A tryptophan on a short helix is the most distinctive residue of this site on a bacterial endoribonuclease L-PSP. The binder is a nanobody, numbered sequentially along its chain rather than by an antibody scheme. Structures and outcomes alike are computed, not measured: each effect reflects a prediction about the interface.

Target sequence: MSRDQERVQRIHSGGPWETEVGYSRAIRVGDRVLVSGTTAARGDDEPIPADAGQQARMAIETIATALEQAGAQLADVVRVRLFVVDLPVNGEAVLAAHGDTLGAVRPVISTLGVAALVDPRLKVEIEVEAIAGSGDVYEG

Starting nanobody: EVQLVESGGGLVQAGGSLGLSCSASGLIYGSYIMGWYRQAPGKQREFVARISRGGNTKYADTVKGRFTISRDNAKNTVYLQMNSLKPEDTAVYYCSSEVGPDVEYWGQGTLVTVSS

Folding the sequences together gives this model.
Amino acid sequence: MSRDQERVQRIHSGGPWETEVGYSRAIRVGDRVLVSGTTAARGDDEPIPADAGQQARMAIETIATALEQAGAQLADVVRVRLFVVDLPVNGEAVLAAHGDTLGAVRPVISTLGVAALVDPRLKVEIEVEAIAGSGDVYEG
Amino acid sequence: EVQLVESGGGLVQAGGSLGLSCSASGLIYGSYIMGWYRQAPGKQREFVARISRGGNTKYADTVKGRFTISRDNAKNTVYLQMNSLKPEDTAVYYCSSEVGPDVEYWGQGTLVTVSS
């Protein structure tokens, strides 16, 4: 397919945020998969844990699900951005959670302190980019 | 702490009208999407209406033309005007606020009873 004719696959979260704000959980174009910023929030009155490391692990679980729906996997992740509220307090736990889940994948990574996320309970938001199939590549 | 508080529920005759309100406090940005859901005894909670900060609205088919949702962004308050009420509208009405993807808050609910 030419670049101009490449099909866009959208992965949906199913909530009103998608239509009212203009949001996709993830987008795949060719082999490139972009997953929106993801937090520990899971809707339906589900608790958000206070621990930033646990929040990061929950976010990565949700990201993994979105990648699978797009025909990719965590091993295909090539870029990670970590947005952390109160980075001096929460950063170590978030980086440990990243290391435990995506460390072996060795994506490029940015770790950034932010003033706030959309809800005061949230301490971390994670976005990733993947190239489907890149985890199958010869690792040298 | 974030709180959503509904008010305005009560008993009303079929064909009558009732106005509900819900105030949200404790949010960083205020509520971006506010809405109303309802739950009749023995039934699942169902969507009634929602409104974005920009004023875009959506209604369940069962209430279109009878219910009107509006909001006051300065007060973080959403309103539901219910006209031409039917006994089938009897339910506990819950206010909702979605402040981000899958980040939801719910009120305690207010009972609306429509007698025939």
């Amino acid at each position: 397919m030419s670049r101009d004719q490449e099909r866009v696959q959208r992965i949906h979260s199913g909530g009103p945020w998608e239509t009212e704000v203009g949001y996709s959980r993830a987008i795949r174009v060719g082999d490139r998969v972009l997953v929106s910023g993801t937090t520990a929030a899971r809707g339906d009155d589900e608790p958000i844990p206070a621990d930033a490391g646990q929040q990061a692990r929950m976010a990565i679980e949700t990201i993994a699900t979105a990648l699978e729906q797009a025909g990719a996997q965590l091993a295909d992740v090539v870029r990670v951005r970590l947005f952390v509220v109160d980075l001096p307090v929460n950063g170590e736990a978030v980086l440990a959670a990243h290391g435990d889940t995506l460390g072996a994948v060795r994506p490029v990574i940015s770790t950034l302190g932010v003033a706030a996320l959309v809800d005061p309970r949230l301490k971390v938001e994670i976005e990733v980019e993947a190239i489907a199939g890149s985890g199958d590549v010869y690792e040298g | 702490e974030v709180q959503l508080v509904e008010s305005g529920g009560g008993l009303v005759q079929a064909g009558g009208s009732l106005g509900l309100s819900c105030s949200a406090s404790g949010l960083i940005y205020g509520s971006y999407i506010m809405g109303w859901y309802r739950q009749a005894p023995g039934k699942q909670r169902e969507f009634v209406a929602r409104i974005s900060r920009g004023g875009n609205t959506k209604y369940a088919d069962t209430v279109k033309g009878r219910f009107t949702i509006s909001r006051d962004n300065a007060k973080n308050t959403v309103y539901l005007q219910m006209n031409s009420l039917k006994p089938e509208d009897t339910a506990v009405y819950y206010c909702s606020s979605e402040v981000g993807p899958d980040v939801e808050y719910w009120g305690q609910g207010t009972l609306v009873t429509v007698s025939s």

The tryptophan is the target's Trp17, which shares its helix with Pro16, Glu20 and Val21. The site also takes in Tyr23, Arg25 and two loops, one around Gly43 and one around Asp119. Every mutation is in the nanobody, and each mutant is made from and compared with the running best, initially the starting design.

## Mutant 1

Problem: What happens with threonine in place of Ile28 in CDR1 and isoleucine in place of Val99 in CDR3?

Solution: The prediction is about level, so the starting design stays. Thr28 only grazes the target's Pro120, where isoleucine rested, while the larger Ile99 fits more closely against the target's Val118 and Asp119. The loss and gain may cancel.

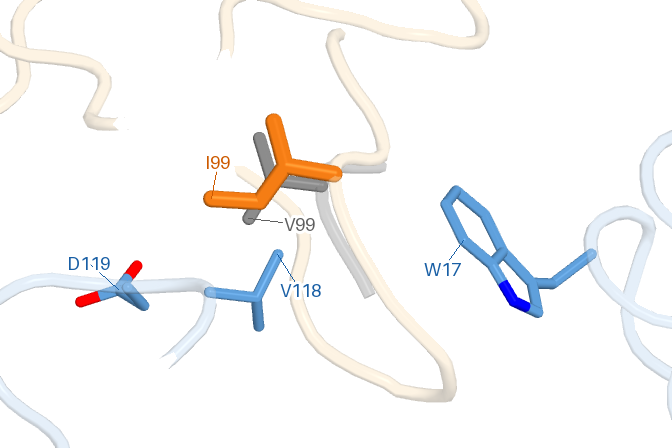
Isoleucine in place of Val99 near the target's Trp17, Val118 and Asp119, with the old side chain gray, the new one orange and target residues blue. Dashes in these pictures mark polar contacts in a single prediction; the text follows the consensus of the predictions, so the two can differ.

## Mutant 2

Problem: How does the design fare with lysine in place of Tyr32 in CDR1 and glutamine in place of Arg50 in CDR2?

Solution: It comes out behind in the prediction, with no reliable binding position. Tyr32 lay against the target's Trp17 and Val21, and Arg50 against Pro16, with a salt bridge to Glu20. Lysine and glutamine may cover this largely nonpolar patch poorly.

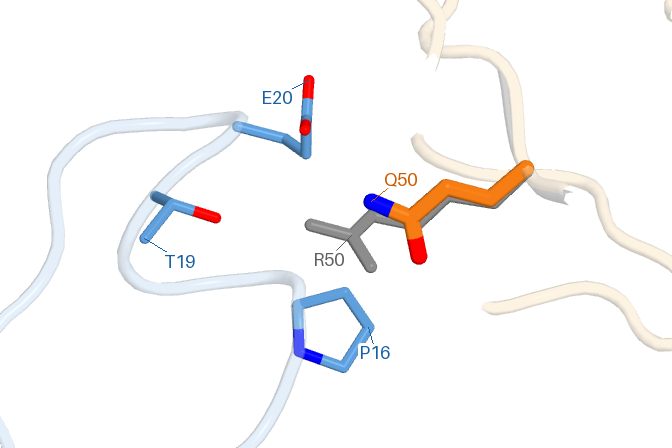
Glutamine in place of Arg50, laid onto the earlier pose, with the target's Pro16 and Glu20.

## Mutant 3

Problem: What about arginine in place of Ile33 in CDR1, with isoleucine in place of Pro101 and lysine in place of Val103 in CDR3?

Solution: The prediction puts this mutant behind and cannot place it with confidence. Ile33 and Pro101 both touched the target's Trp17, and Val103 met its Ala41 and Asp119. Long, charged side chains plausibly fit badly where compact nonpolar ones sat.

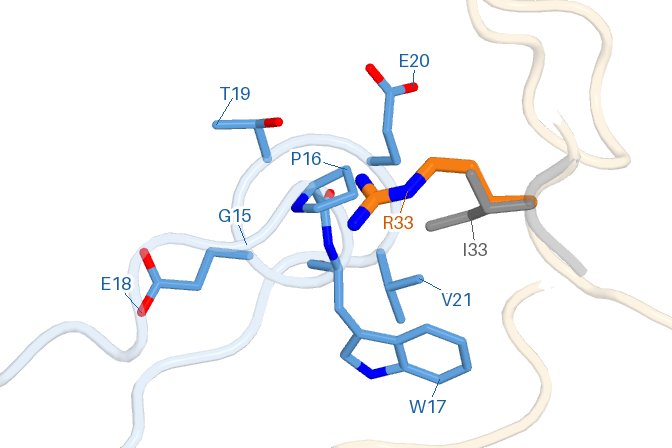
Arginine in place of Ile33, laid onto the earlier pose, with the target's Pro16, Trp17 and Glu20.

## Mutant 4

Problem: What follows from phenylalanine in place of Tyr29 in CDR1 and asparagine in place of Gly54 in CDR2?

Solution: The predicted result is much the same, and neither mutation is kept. Phe29 meets the target's Val118 as tyrosine did, suggesting the hydroxyl is dispensable. Asn54 brushes the target's Glu20, and the binder's Tyr32 and Ser52 gain hydrogen bonds to that residue, without evident benefit.

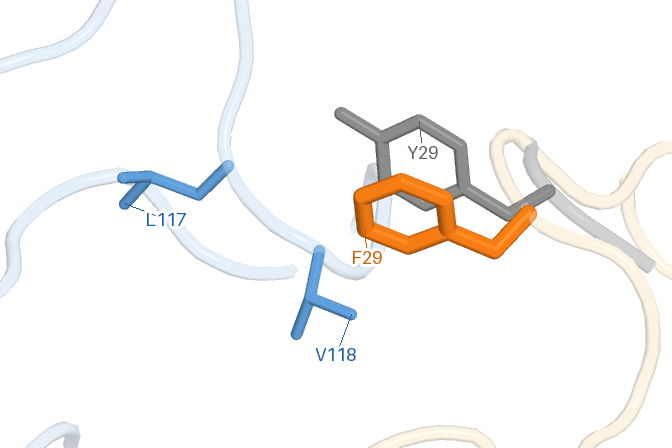
Phenylalanine in place of Tyr29, with the target's Leu117 and Val118.

## Mutant 5

Problem: What is the effect of isoleucine in place of Gly26 in CDR1 and phenylalanine in place of Tyr105 in CDR3?

Solution: The mutant falls behind in the prediction, its placement uncertain. Phenylalanine lacks the hydroxyl that let Tyr105 hydrogen-bond to the target's Asp119 and Arg121. Gly26 had no steady contact, but replacing a glycine can strain a loop, so either mutation could be responsible.

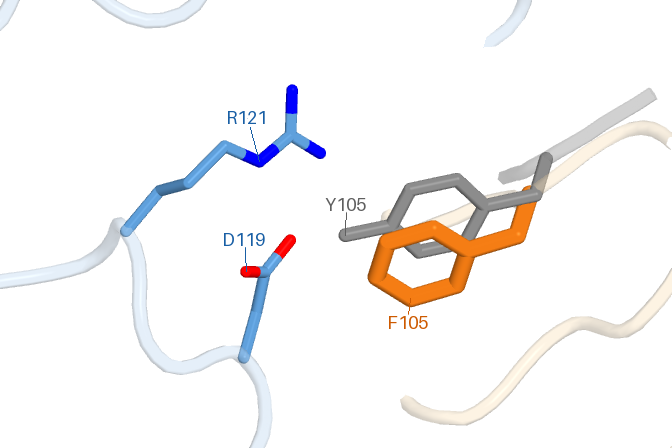
Phenylalanine in place of Tyr105, with the target's Asp119 and Arg121.

## Mutant 6

Problem: How does CDR3 take proline in place of Gly100 and isoleucine in place of Pro101?

Solution: This pair comes out behind, and no dependable complex is predicted. Gly100 lightly touched the target's Trp17 and Val118, while Pro101 nestled against Trp17 and Tyr23. Moving the rigid proline one step earlier probably reshapes the loop.

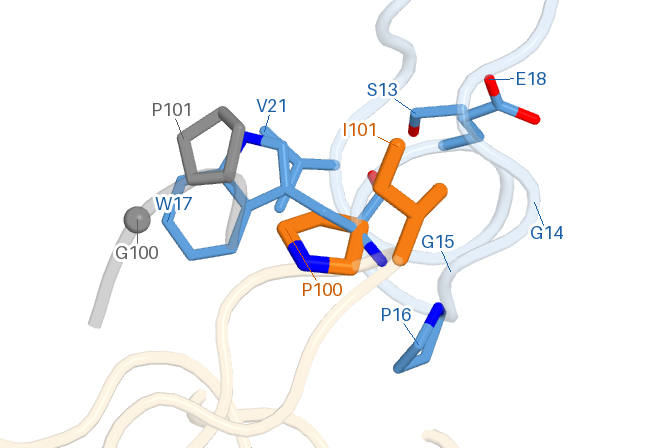
Proline in place of Gly100 and isoleucine in place of Pro101, laid onto the earlier pose, with the target's Pro16, Trp17 and Val21.

## Mutant 7

Problem: And glutamine in place of Asn56 in CDR2, with serine in place of Gly100 in CDR3?

Solution: The running best stays ahead in the prediction, which finds no settled position for the mutant. Asn56 only skimmed the target's Glu20 and Gly100 was also a faint contact, so lost contacts explain little. The loop may need glycine's small size or flexibility.

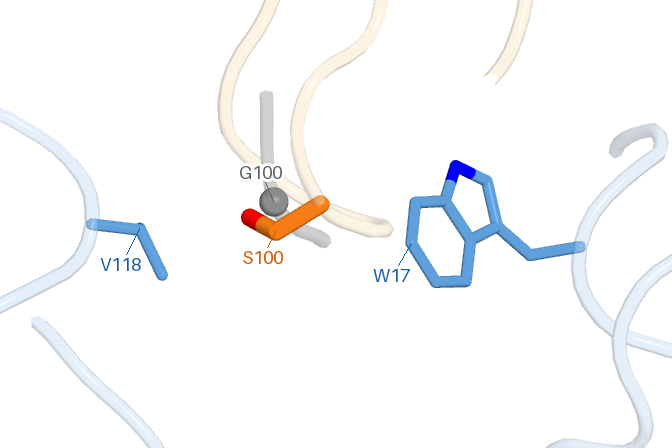
Serine in place of Gly100, with the target's Trp17 and Val118.

## Mutant 8

Problem: What comes of lysine in place of Ser52 in CDR2 and tyrosine in place of both Val99 and Pro101 in CDR3?

Solution: The mutant trails in the prediction and lacks a trustworthy pose. Ser52 sat against the target's Glu20, and Val99 and Pro101 lay by its Trp17. All three replacements are larger, so crowding is a reasonable guess.

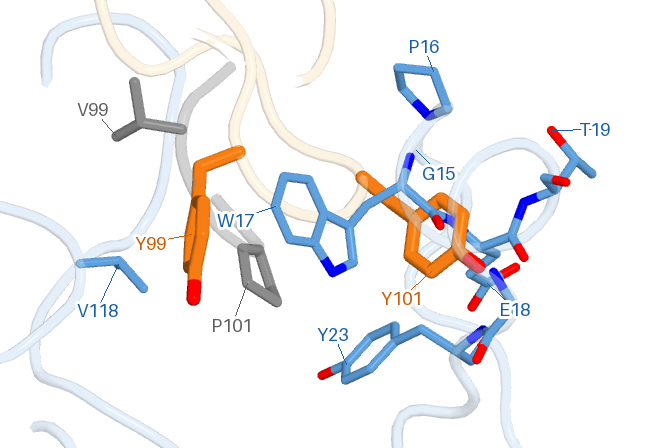
Tyrosine in place of Val99 and Pro101, laid onto the earlier pose, with the target's Trp17, Tyr23 and Val118.

## Mutant 9

Problem: Where does the design land with serine in place of Ile33, leucine in place of Arg50 and glutamine in place of Tyr105?

Solution: It lands behind in the prediction, with no clear docking position. Serine offers the target's Pro16 and Trp17 less nonpolar surface, leucine cannot bond to Glu20, and glutamine may miss Asp119 and Arg121. These effects cannot be separated.

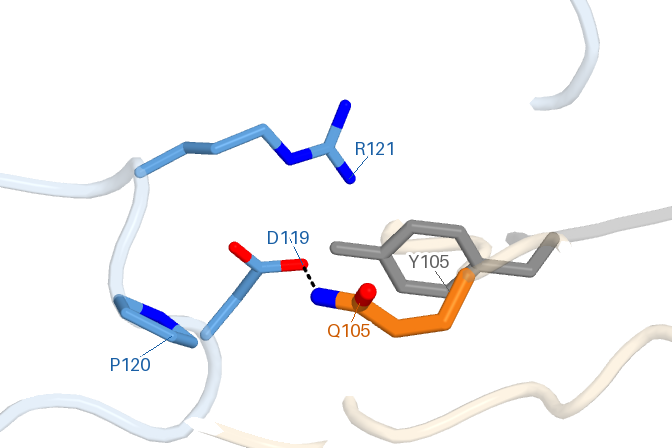
Glutamine in place of Tyr105, with the target's Asp119, Pro120 and Arg121.

## Mutant 10

Problem: What happens with arginine in place of Tyr29 in CDR1 and asparagine in place of Asp102 in CDR3?

Solution: Here the prediction comes out behind and leaves the arrangement in doubt. Neutral asparagine cannot reproduce Asp102's salt bridge to the target's Arg25, and arginine puts a charge where a ring met the target's Val118. Either could be costly.

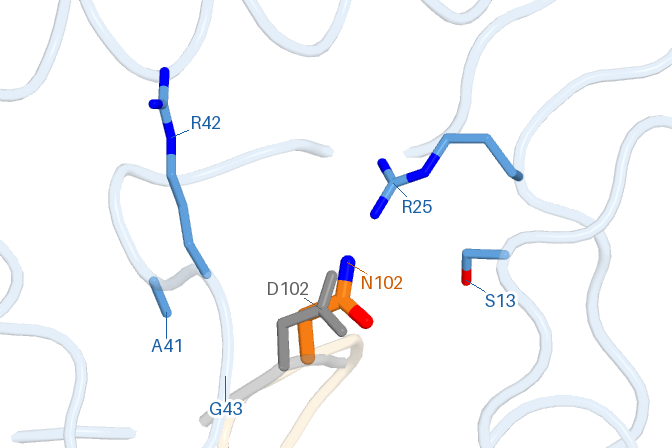
Asparagine in place of Asp102, with the target's Arg25, Arg42 and Gly43.

## Mutant 11

Problem: What does tyrosine in place of Glu104 in CDR3 do?

Solution: It comes out ahead in the prediction and becomes the running best. Glu104 hydrogen-bonded to the backbone of the target's Asp44, but also sat near that residue's like charge. Tyr104 keeps contact with the target's Gly43 and gains a backbone hydrogen bond to Arg121. A neutral ring seems to suit this spot, perhaps partly by relieving repulsion.

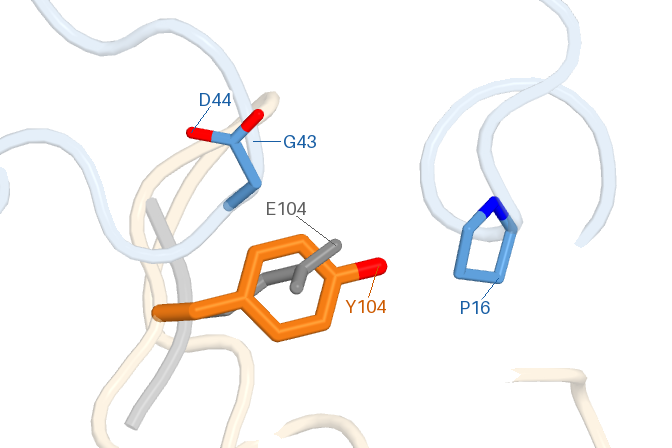
Tyrosine in place of Glu104, with the target's Pro16, Gly43 and Asp44.

## Mutant 12

Problem: What changes with phenylalanine in place of Ile33 in CDR1?

Solution: The two are roughly tied in the prediction, and isoleucine stays. Phe33 touches the same target residues, Pro16, Trp17 and Glu20, while the binder's Ser52 loses its hold on Glu20. The position appears to accept either nonpolar shape.

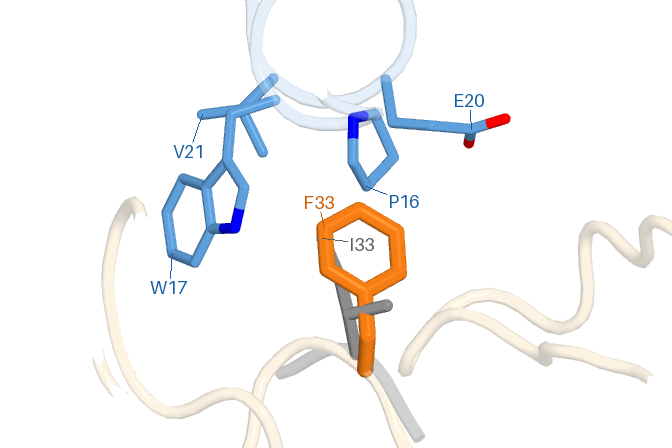
Phenylalanine in place of Ile33, with the target's Pro16, Trp17 and Glu20.

## Mutant 13

Problem: How does CDR2 fare with tyrosine in place of Arg50 and arginine in place of Asn56?

Solution: The pair moves ahead in the prediction, and both are carried forward. In the preceding design Arg50 touched only the target's Pro16; Tyr50 covers Pro16 and Glu20 and hydrogen-bonds to the latter. Arg56 turns a faint contact with that glutamate into a salt bridge. Dividing the work between a ring and a charge may be what helps.

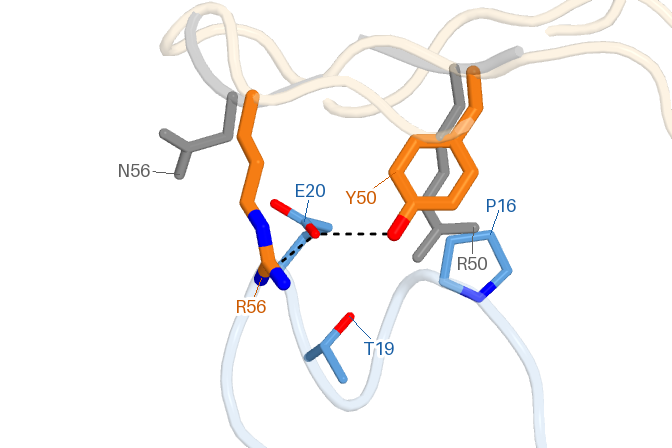
Tyrosine in place of Arg50 and arginine in place of Asn56, with the target's Pro16 and Glu20.

## Mutant 14

Problem: What about arginine in place of Tyr104 in CDR3?

Solution: Arginine comes out behind in the prediction, so tyrosine remains. Arg104 makes only glancing contact with the target's Pro16, Gly43 and Arg121, and the backbone hydrogen bond is gone. A positive charge forms no bridge to the target's Asp44, suggesting that fit matters more here than opposite charge.

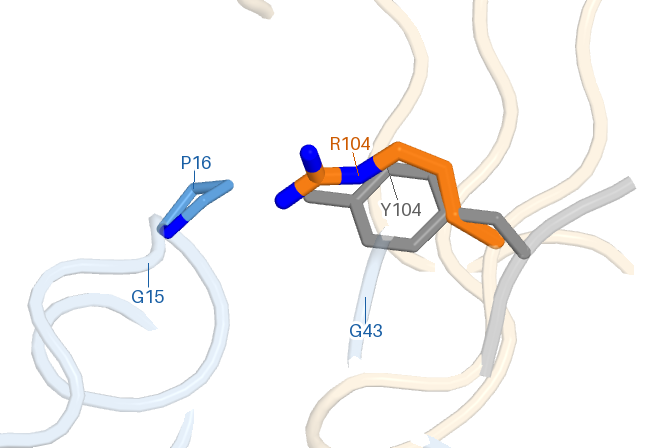
Arginine in place of Tyr104, with the target's Pro16 and Gly43.

## Mutant 15

Problem: What results from proline in place of Tyr32, valine in place of Ser52 and asparagine in place of Tyr105, one in each CDR?

Solution: The prediction puts the mutant ahead, and all three join the running best. Pro32 keeps the target's Trp17 but gives up Glu20 and Val21, while Val52 still meets Glu20. Asn105 preserves the hydrogen bonds to the target's Asp119 and Arg121 without a ring. The binder's Val2, Ile28 and Val99 gain contacts along that target loop, but others are lost, so the contacts do not clearly explain the gain.

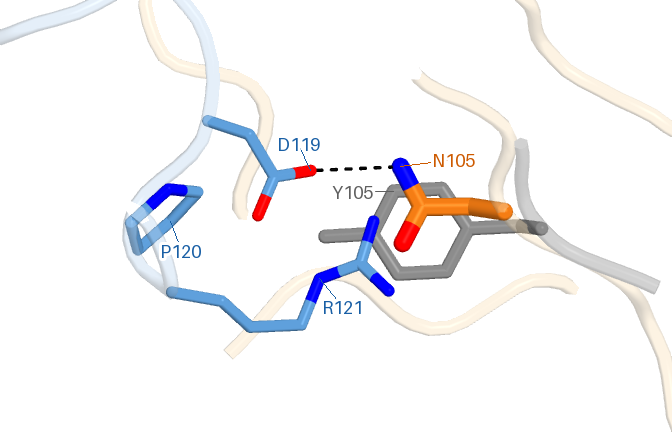
Asparagine in place of Tyr105, with the target's Asp119, Pro120 and Arg121.

## Mutant 16

Problem: What follows from phenylalanine in place of Tyr50 and asparagine in place of Gly54 in CDR2, with leucine in place of Glu98 in CDR3?

Solution: This set comes out ahead in the prediction and is kept. Phe50 loses a hydrogen bond but still covers the target's Pro16 and Glu20, and the binder's Arg56 gains a bond to that glutamate's backbone. Glu98 touched the target's Trp17, whereas Leu98 also reaches Pro16. Asn54 makes no lasting contact. Better nonpolar cover of the helix is a plausible cause, though no mutation is isolated.

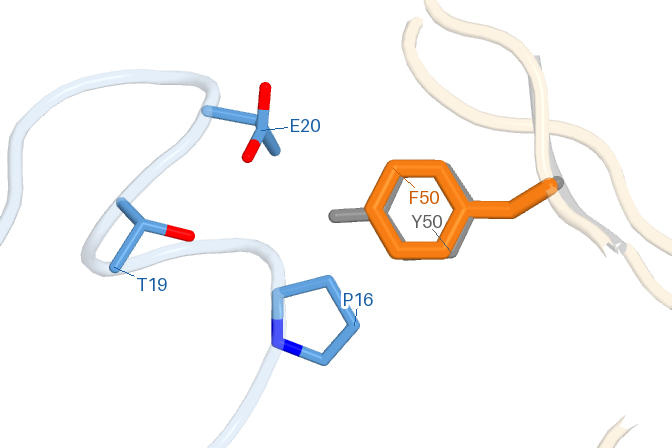
Phenylalanine in place of Tyr50, with the target's Pro16 and Glu20.

## Mutant 17

Problem: How does CDR3 take serine in place of Gly100 and valine in place of Asp102?

Solution: The mutant falls far behind in the prediction, with no credible pose. Valine cannot form Asp102's salt bridge to the target's Arg25, and serine adds bulk beside the target's Trp17 and Val118. Both positions also featured in earlier losing mutants, always alongside another mutation.

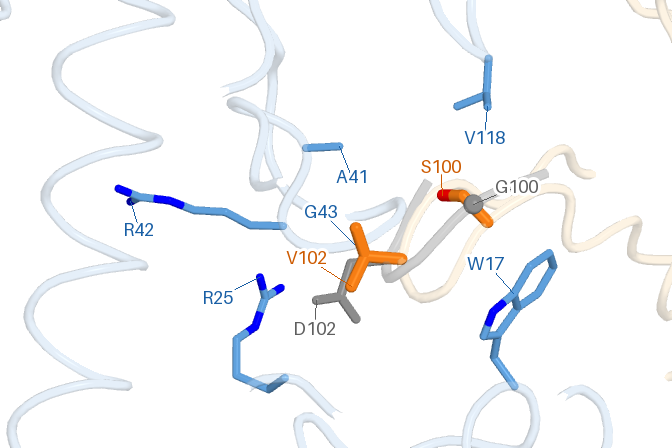
Serine in place of Gly100 and valine in place of Asp102, with the target's Trp17, Arg25 and Gly43.

## What this target wants

The overall best is mutant 16, which combines the mutations of mutants 11, 13, 15 and 16. It comes out far ahead of the start in the prediction, with a confidently modelled interface.

Final nanobody: EVQLVESGGGLVQAGGSLGLSCSASGLIYGSPIMGWYRQAPGKQREFVAFIVRNGRTKYADTVKGRFTISRDNAKNTVYLQMNSLKPEDTAVYYCSSLVGPDVYNWGQGTLVTVSS

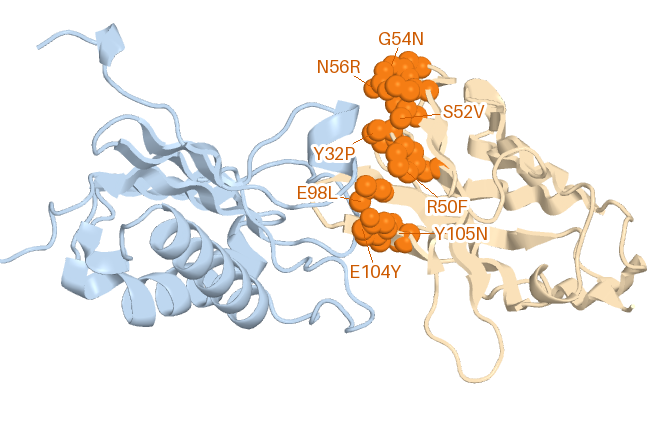
The whole final complex, target pale blue and binder pale orange, with side chains that differ from the start as orange spheres.

The predictions favor nonpolar cover for the target's Pro16 and Trp17, supplied by the binder's Pro32, Ile33, Phe50, Leu98 and Pro101. They favor opposite charges at two points: the binder's Arg56 against the target's Glu20, and its Asp102 against the target's Arg25.

Along the target's loop from Val118 to Leu122, the favored design offers the nonpolar surfaces of Ile28, Tyr29, Val99 and Val103, with a hydrogen-bonding side chain such as asparagine at 105. At binder position 104, tyrosine is preferred to either charged residue tried.

The predictions discourage lysine or arginine at binder positions 29, 32, 33 and 103, and any replacement of Gly100, Pro101 or Asp102. Those warnings rest on mutants with several changes, so the blame at any one position remains an inference.